Antibody substitutions at the surface of a heavy-metal-associated domain

The starting design was an antibody Fv, modelled lying across the helical face of a heavy-metal-associated domain-containing protein from Gammaproteobacteria. All structures and binding outcomes here were computer predictions, not measurements.

Target sequence: MQANFEIQNMKCMGCVSAVKKAVEALDGVTAVEVDLEGGKATVSGDFDPEQVARVITEAGYPAKVAG

Starting design: VH: QVQLQQSGAELVRPGTSVKVSCKASGYTFTDYMMEWIKQRPGQGLEWIGVINPDVGIANYNEKFRVKATLTADKSSSTAYMQLSSLTSDDSAVYFCARDEFEYWGQGTLVTVSA VL: DIVMTQAAPSVPVTPGESVSISCRSSKSSTNDNGFGQIFWFLQRPGQSPQVLIYRVSNRASGVPDRFSGSGSGTAFTLRISRVEAEDVGVYYCMQSRGFISTFGSGTRLEIK

The two are predicted to dock like this:
Amino acid sequence: MQANFEIQNMKCMGCVSAVKKAVEALDGVTAVEVDLEGGKATVSGDFDPEQVARVITEAGYPAKVAG
Amino acid sequence: QVQLQQSGAELVRPGTSVKVSCKASGYTFTDYMMEWIKQRPGQGLEWIGVINPDVGIANYNEKFRVKATLTADKSSSTAYMQLSSLTSDDSAVYFCARDEFEYWGQGTLVTVSA
Amino acid sequence: DIVMTQAAPSVPVTPGESVSISCRSSKSSTNDNGFGQIFWFLQRPGQSPQVLIYRVSNRASGVPDRFSGSGSGTAFTLRISRVEAEDVGVYYCMQSRGFISTFGSGTRLEIK
Repeated sequence: MQANFEIQNMKCMGCVSAVKKAVEALDGVTAVEVDLEGGKATVSGDFDPEQVARVITEAGYPAKVAG
Repeated sequence: QVQLQQSGAELVRPGTSVKVSCKASGYTFTDYMMEWIKQRPGQGLEWIGVINPDVGIANYNEKFRVKATLTADKSSSTAYMQLSSLTSDDSAVYFCARDEFEYWGQGTLVTVSA
Repeated sequence: DIVMTQAAPSVPVTPGESVSISCRSSKSSTNDNGFGQIFWFLQRPGQSPQVLIYRVSNRASGVPDRFSGSGSGTAFTLRISRVEAEDVGVYYCMQSRGFISTFGSGTRLEIK
């Protein structure tokens, strides 16, 4: 599956690295693409979208599942 | 030039705490996470943890989760590692390294002696 | 927890020859989709470690092309061709996944 996430407060490369690291730690995730300028991430694999939003938020960047 | 300048050697007593600093220059401090690494005399490298100075959130090697506390001060571009309840096993050189390990501090020797 | 094993604690080499240093992770497929990253470091006597290789096979800036990394799954290799005296030191592999990094035990390169 593939899901999109809206992510707030991403202003730097460190933010992108942190978001990628948080999501890549989840079992079942196979790809993470982060759009810094758009404030978005696209995640592929077999995962719970709400769990992805939680781990990004816990990494310090408020996130939600996009519609 | 990117530089990571660590605080000087520490000689401390068991049961106390110590705080090692790592001052960053030559780049935007909040753009990169900061890694901390331990090396006991004559031994290999152990990863302690990483801090994101943009948001102040740290992630730790479970072995060090109680021992070490990582913080960062944006205004001084300085990362800190505090070691608590010191024992002789904490005697080591401690390094900071910038995200992806391209730049390393010079190391801080901590000696815990009765 | 992932364990990184460097089975050889030391490797002797004659200057000008090539050498390979091995590293094995306890968890398979660490690099098959870009999530696990394998790094190689050199620590010369009295110095801070320096990164040589990132993402299994990419040389860090300023690292000579006689250093190369390879591997997949659980087995990784650092190759040093035409070894020079300045290459003496301890070589560490490291796996990084998510926020967590784990160093290997180290392999000392010795001139014989």

Residues were numbered sequentially along each chain, not by an antibody convention. In CDR-H1, heavy-chain Asp31 made a backbone hydrogen bond with target Gly14, and heavy-chain Met33 rested on target Ser17, Ala18 and Lys21. In CDR-H2, heavy-chain Asn52 and Asp54 hydrogen-bonded to target Tyr61, while heavy-chain Val55 and Ile57 covered the target from Ala59 to Tyr61. Heavy-chain Glu100 formed a salt bridge with target Lys21. Light-chain Phe35 lay against target Glu24, Val29 and Thr30, and light-chain Phe99 against target Ala18, Lys21 and Ala22. This was the first working design, and each variant was built on and compared with the working design of the moment.

1. Heavy-chain p.Ile57Tyr was predicted to impair binding severely. The isoleucine had rested against target Ala59, and with tyrosine the model could not place the antibody reliably. A large aromatic ring may have been a poor fit at this edge of the site, but there were no dependable new contacts to show why. The working design stayed as it was.

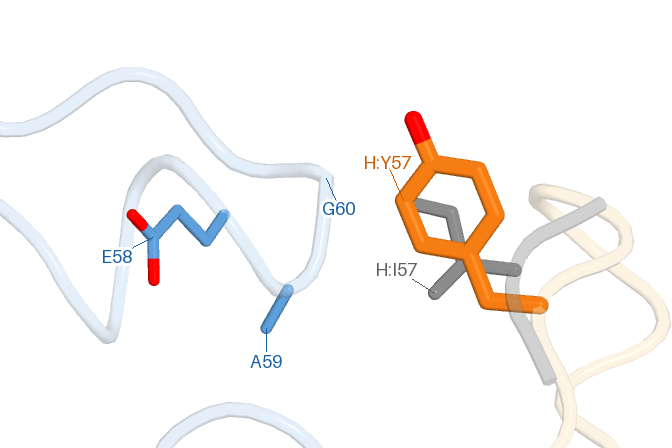
Heavy-chain p.Ile57Tyr beside target Glu58, Ala59 and Gly60, with the old side chain in gray, the new one in orange and the target's residues in blue. These views use one predicted model apiece and draw its polar contacts as dashes; the discussion ignores those that don't recur across predictions.

2. With heavy-chain p.Asn52Ile + p.Val55Thr and light-chain p.Asp32Ser, predicted affinity fell. Heavy-chain Ile52 gave up the hydrogen bond to target Tyr61 and leaned on target Ala18. Heavy-chain Thr55 still met target Gly60 and Tyr61, though with a hydroxyl in place of one of valine's methyl groups. Light-chain position 32, in CDR-L1, had no lasting contact before or after. Elsewhere, light-chain Asn31 gained a hydrogen bond to the backbone of target Val29, and light-chain Phe35 reached target Val32. The loss could not be assigned to any one substitution, and none was kept.

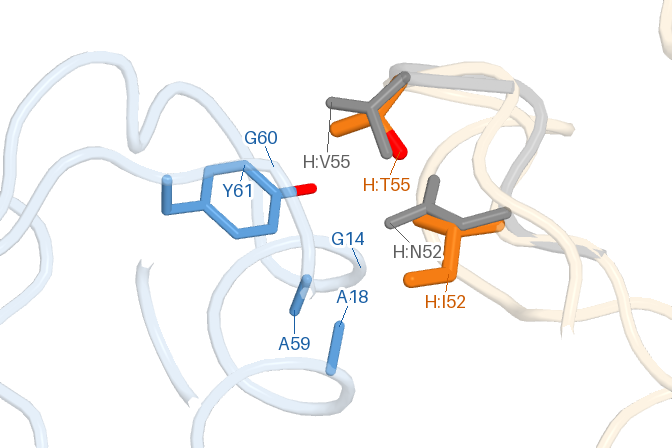
Heavy-chain p.Asn52Ile + p.Val55Thr with target Gly14, Ala18, Ala59, Gly60 and Tyr61.

3. Heavy-chain p.Asp99Glu and light-chain p.Asn31Gly + p.Arg97Lys were together predicted to boost binding. In CDR-H3, heavy-chain Asp99 had only grazed target Ser17 and Lys21. Glutamate, one methylene longer, hydrogen-bonded to the serine and lay against the lysine. In CDR-L3, light-chain Arg97 had skimmed target Glu24 and Asp27, whereas Lys97 settled on target Ala25 and formed a salt bridge with Asp27. Light-chain position 31 held no stable contact in either form. Better placement of the same charges was a plausible explanation, though no substitution was tested alone. This became the working design.

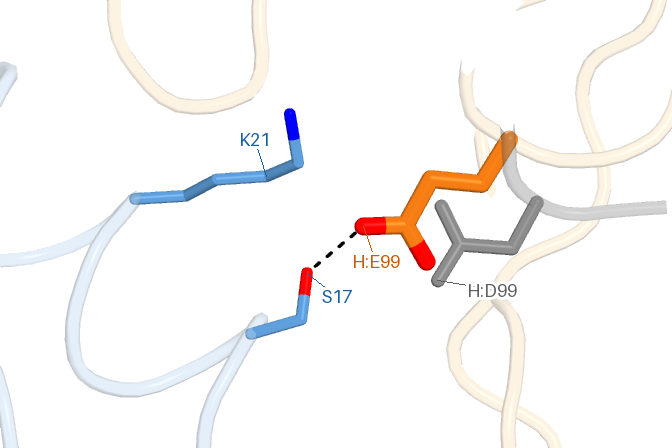
Heavy-chain p.Asp99Glu with target Ser17 and Lys21.

4. Heavy-chain p.Asp31Tyr + p.Met33Ile and light-chain p.Phe99Ile made the antibody far less likely to bind, by the model. Heavy-chain Asp31 had contacted target Met13 and Gly14, heavy-chain Met33 had met target Ser17 and Lys21, and light-chain Phe99 had covered target Ala18, Lys21 and Ala22. No trustworthy binding arrangement emerged afterwards. Isoleucine branches close to the backbone and may have lacked the reach of methionine or phenylalanine, but the tyrosine could also have been responsible. The variant was set aside.

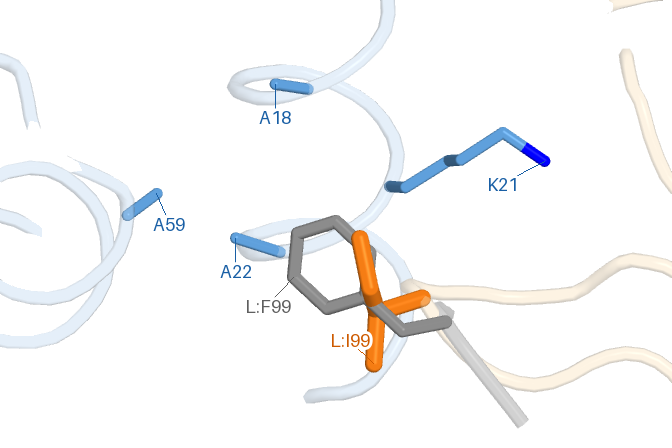
Light-chain p.Phe99Ile with target Ala18, Lys21, Ala22 and Ala59.

5. Predicted affinity rose with light-chain p.Asp32Ser + p.Ser96Glu. Light-chain Asp32 had made no lasting contact, but Ser32 hydrogen-bonded to target Glu24, including through its backbone, and fitted against target Ala31 and Val32. Removing a negative charge probably eased the approach to that glutamate. In CDR-L3, light-chain Ser96 had merely brushed target Lys21, while Glu96 formed a salt bridge with it. Heavy-chain Glu99 also paired with that lysine, and light-chain Lys97 gained a hydrogen bond to the backbone of target Glu24, although light-chain Phe35 lost touch with Glu24. Both substitutions were carried forward.

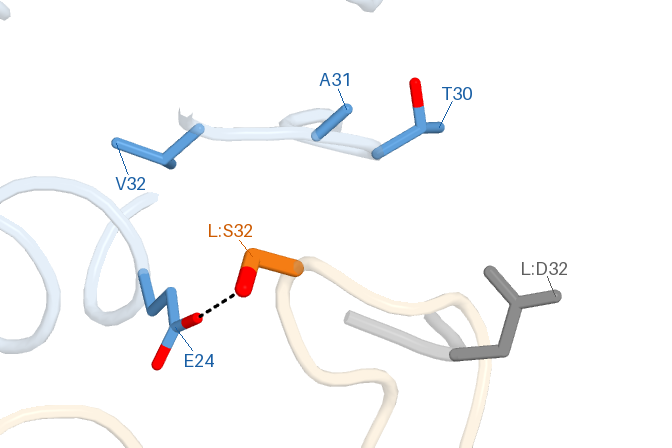
Light-chain p.Asp32Ser with target Glu24, Thr30, Ala31 and Val32, the old binder overlaid on the new pose.

6. Heavy-chain p.Ile57Tyr and light-chain p.Ser32Gln + p.Lys97Gln were predicted to diminish binding sharply. Heavy-chain Tyr57 lay more fully on target Glu58, Ala59 and Gly60 than isoleucine had, but much was lost elsewhere. Light-chain Gln32 gave up the hydrogen bonds to target Glu24 and only grazed target Thr30. Light-chain Gln97, being uncharged, could not keep the salt bridge with target Asp27, and lost its other contacts too. Heavy-chain Glu100 also parted from target Lys21. These polar losses probably mattered, although the tyrosine had already fared badly alone. The working design was unchanged.

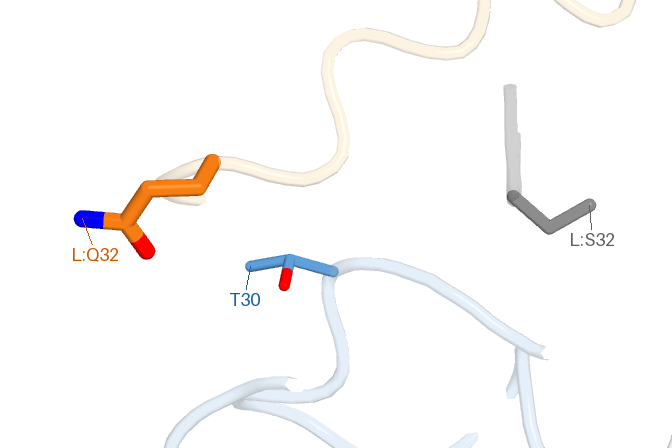
Light-chain p.Ser32Gln with target Thr30, the old binder overlaid on the new pose.

7. For heavy-chain p.Asp31Phe + p.Val55Ile, the model predicted impaired binding. Heavy-chain Phe31 rested on target Cys12 and made a backbone hydrogen bond with target Gly14, where the aspartate had been only loosely engaged. Heavy-chain Ile55 covered target Gly60 and Tyr61, as valine had. The contacts did not explain the decline, and neither substitution was retained.

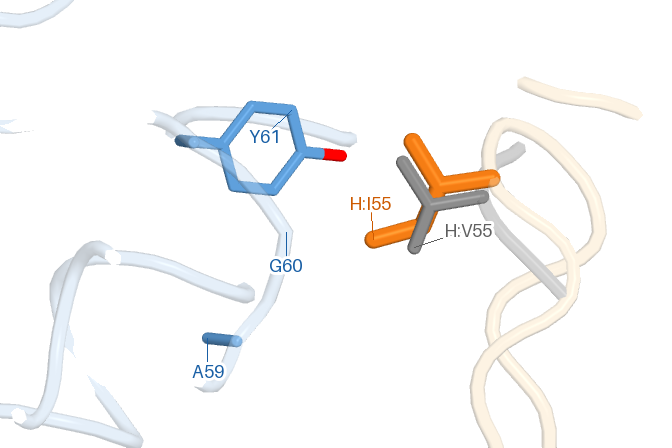
Heavy-chain p.Val55Ile with target Ala59, Gly60 and Tyr61.

8. Heavy-chain p.Met33Leu + p.Asp54His + p.Ala58Pro was predicted to improve binding. Heavy-chain His54 kept the hydrogen bond to target Tyr61 and added contact with target Cys15, and heavy-chain Asp31 came to rest on target Cys12. A ring that can both pack and hydrogen-bond may have suited this cysteine-bearing corner. Heavy-chain Leu33 retained only target Lys21 among methionine's partners. Heavy-chain Pro58, like the alanine, stayed off the target, though it might have stiffened CDR-H2. The gain came even as heavy-chain Glu99 and Glu100 lost their salt bridges with target Lys21. All three substitutions entered the working design, their separate shares unknown.

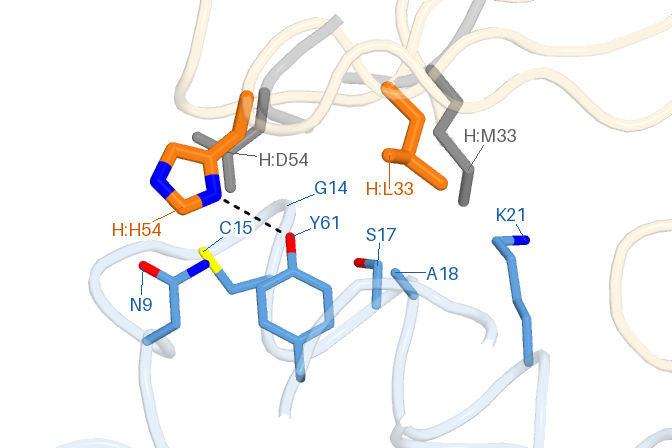
Heavy-chain p.Met33Leu + p.Asp54His with target Asn9, Gly14, Cys15, Ser17, Ala18, Lys21 and Tyr61.

9. Predicted affinity fell steeply with heavy-chain p.Asp31Lys and light-chain p.Phe35His + p.Gly98Tyr. Heavy-chain Asp31 had engaged target Cys12 and Gly14, light-chain Phe35 had spread over target Glu24 and Val29 to Ala31, and light-chain Gly98 had lain just at the surface of target Lys21, Glu24 and Ala25. The variant yielded no dependable pose. The reversed charge, the more polar ring or the bulk replacing glycine could each have been responsible. None was adopted.

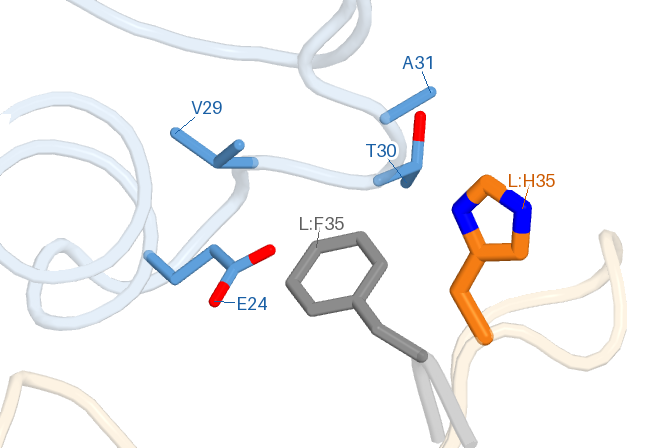
Light-chain p.Phe35His with target Glu24, Val29, Thr30 and Ala31, the variant overlaid on the earlier design's pose.

10. Light-chain p.Gly31Thr left predicted binding essentially unchanged. Glycine and threonine alike made only glancing contact with target Thr30, which suggested a peripheral position with room for a small side chain. The working design kept glycine.

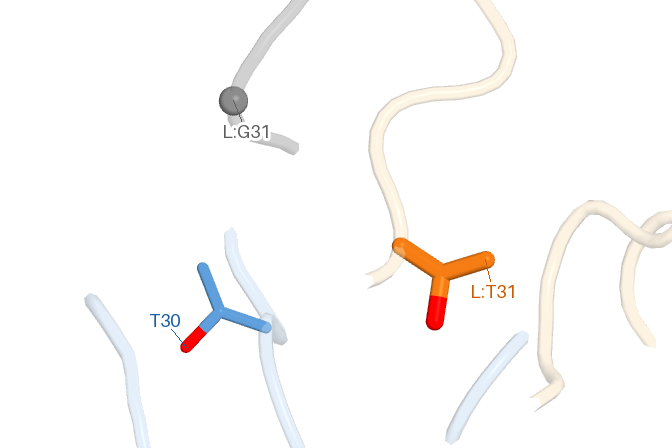
Light-chain p.Gly31Thr with target Thr30, the old binder overlaid on the new pose.

11. With light-chain p.Asn33Ser, the antibody was about as likely to bind as before, by the model. Neither side chain at this CDR-L1 position held on to the target, so exchanging one small polar group for another apparently mattered little. Asparagine remained in the working design.

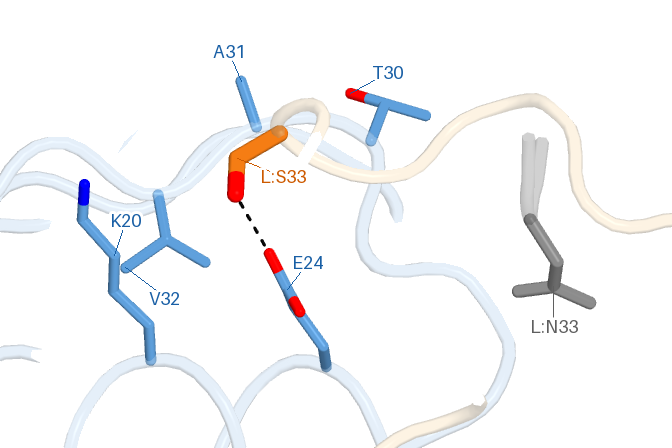
Light-chain p.Asn33Ser with target Lys20, Glu24, Thr30, Ala31 and Val32, the old binder overlaid on the new pose.

12. Heavy-chain p.Asp31His + p.Ile57Leu and light-chain p.Phe99Gln were predicted to impair binding greatly. Heavy-chain His31 preserved the contacts with target Cys12 and Gly14, and heavy-chain Leu57 sat on target Ala59, which isoleucine had only skimmed. Light-chain Gln99 still met target Lys21 and Ala22 but no longer covered Ala18. Heavy-chain Leu33 also lost target Lys21, and light-chain Lys97 lost its hydrogen bond to the backbone of target Glu24. Putting a polar amide in place of a ring on an alanine-rich patch was a likely cost, though not an isolated one. The variant was dropped.

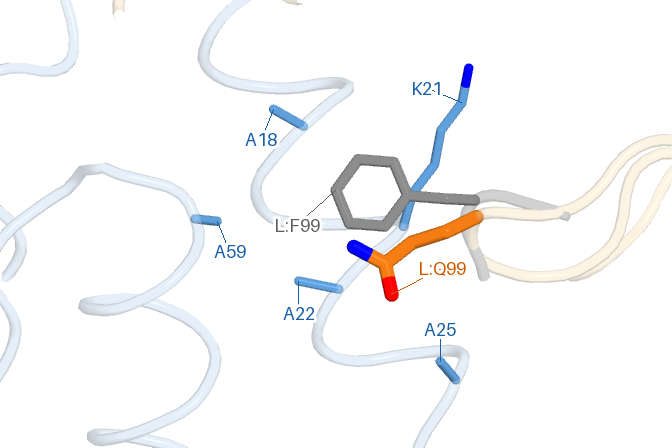
Light-chain p.Phe99Gln with target Ala18, Lys21, Ala22, Ala25 and Ala59.

13. Light-chain p.Gly98Gln caused a large fall in predicted affinity. The glycine had only brushed target Lys21, Glu24 and Ala25, yet with glutamine the model found no convincing placement. There may have been no room for a side chain against the helix, or CDR-L3 may have needed a backbone shape that glycine adopts easily. Either reading also fitted the variant carrying tyrosine here. Glycine stayed.

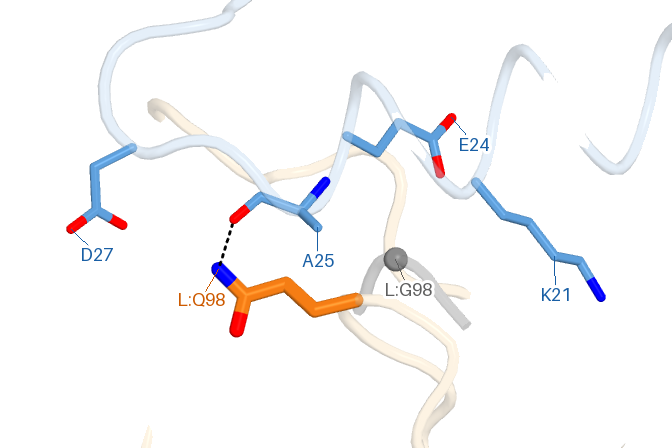
Light-chain p.Gly98Gln with target Lys21, Glu24, Ala25 and Asp27.

14. Heavy-chain p.Asn52Ile was predicted to boost binding. It exchanged a hydrogen bond to target Tyr61 for nonpolar contact with target Ala18, and heavy-chain His54 lost its own bond to that tyrosine. Meanwhile, heavy-chain Thr30 took over contact with target Cys12 from Asp31 and made a backbone hydrogen bond with target Gly14, while heavy-chain Asp31 bonded to the backbone of target Met13. The new packing and reseated CDR-H1 apparently outweighed the lost bonds. The same isoleucine had been part of the decline in variant 2, so either its companions there, perhaps heavy-chain p.Val55Thr, or the earlier background had made the difference. This became the working design.

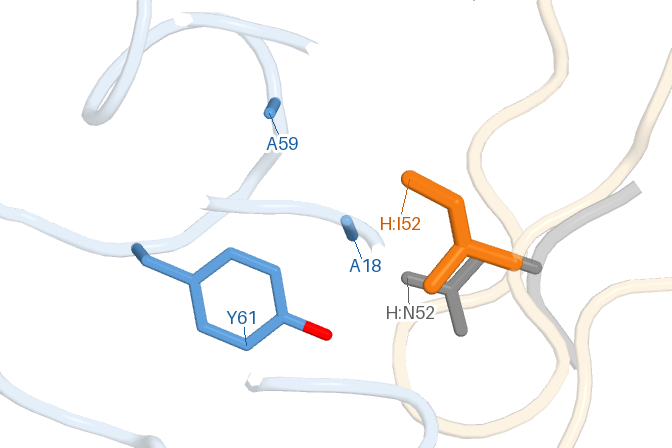
Heavy-chain p.Asn52Ile with target Ala18, Ala59 and Tyr61.

15. Light-chain p.Ser32Arg + p.Glu96Tyr + p.Gly98Ile left the antibody much less likely to bind, by the model. Light-chain Ser32 had hydrogen-bonded to target Glu24, Glu96 had paired with target Lys21, and Gly98 had sat close to the helix. No reliable complex was obtained. The variant enlarged a small hydrogen-bonding residue, removed a complementary charge and again replaced the sensitive glycine, any of which might have sufficed. It was not kept.

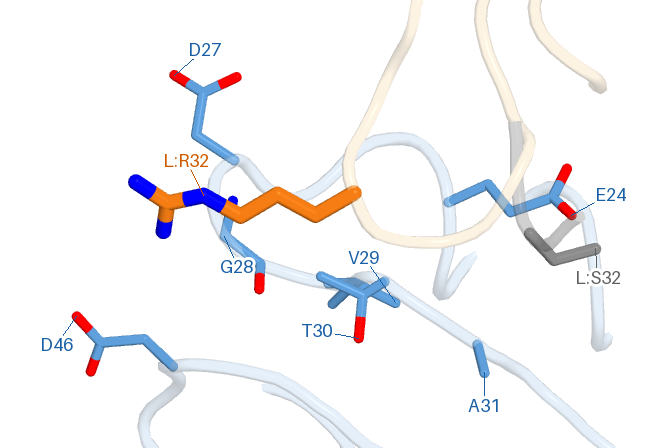
Light-chain p.Ser32Arg with target Glu24, Asp27, Gly28, Val29, Thr30, Ala31 and Asp46, the variant overlaid on the earlier design's pose.

The best design overall was variant 14, with a confidently modelled interface and predicted binding far above that of the start. It carried heavy-chain p.Met33Leu + p.Asn52Ile + p.Asp54His + p.Ala58Pro + p.Asp99Glu and light-chain p.Asn31Gly + p.Asp32Ser + p.Ser96Glu + p.Arg97Lys.

Final design: VH: QVQLQQSGAELVRPGTSVKVSCKASGYTFTDYLMEWIKQRPGQGLEWIGVIIPHVGIPNYNEKFRVKATLTADKSSSTAYMQLSSLTSDDSAVYFCAREEFEYWGQGTLVTVSA VL: DIVMTQAAPSVPVTPGESVSISCRSSKSSTGSNGFGQIFWFLQRPGQSPQVLIYRVSNRASGVPDRFSGSGSGTAFTLRISRVEAEDVGVYYCMQEKGFISTFGSGTRLEIK

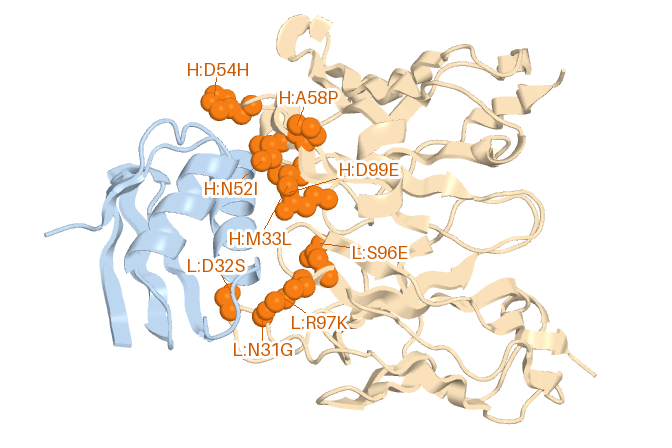
The whole final complex, with the target in pale blue, the binder in pale orange and the side chains that differ from the start as orange spheres.

For this target, the predictions favored well-placed polar partners around a nonpolar center. They favored glutamate at light-chain 96 for target Lys21, glutamate at heavy-chain 99 for target Ser17, lysine at light-chain 97 for target Asp27, and a small, neutral serine at light-chain 32 for target Glu24. Nonpolar cover came from light-chain Phe99 and heavy-chain Ile52 over target Ala18, heavy-chain Leu33 on target Gly14 and Lys21, and heavy-chain Val55 on target Gly60 and Tyr61. At the cysteine end, the favored arrangement had heavy-chain His54 against target Lys11, Cys12 and Cys15, with heavy-chain Thr30 and Asp31 hydrogen-bonding to the target's backbone. Hydrogen bonds to target Tyr61 appeared dispensable.

The predictions argued most directly against replacing light-chain Gly98 or putting tyrosine at heavy-chain 57. With less certainty, because those substitutions came in groups, they also disfavored long side chains at light-chain 32, removing the charges at light-chain 96 and 97, and replacing heavy-chain Asp31, heavy-chain Val55, light-chain Phe35 or light-chain Phe99.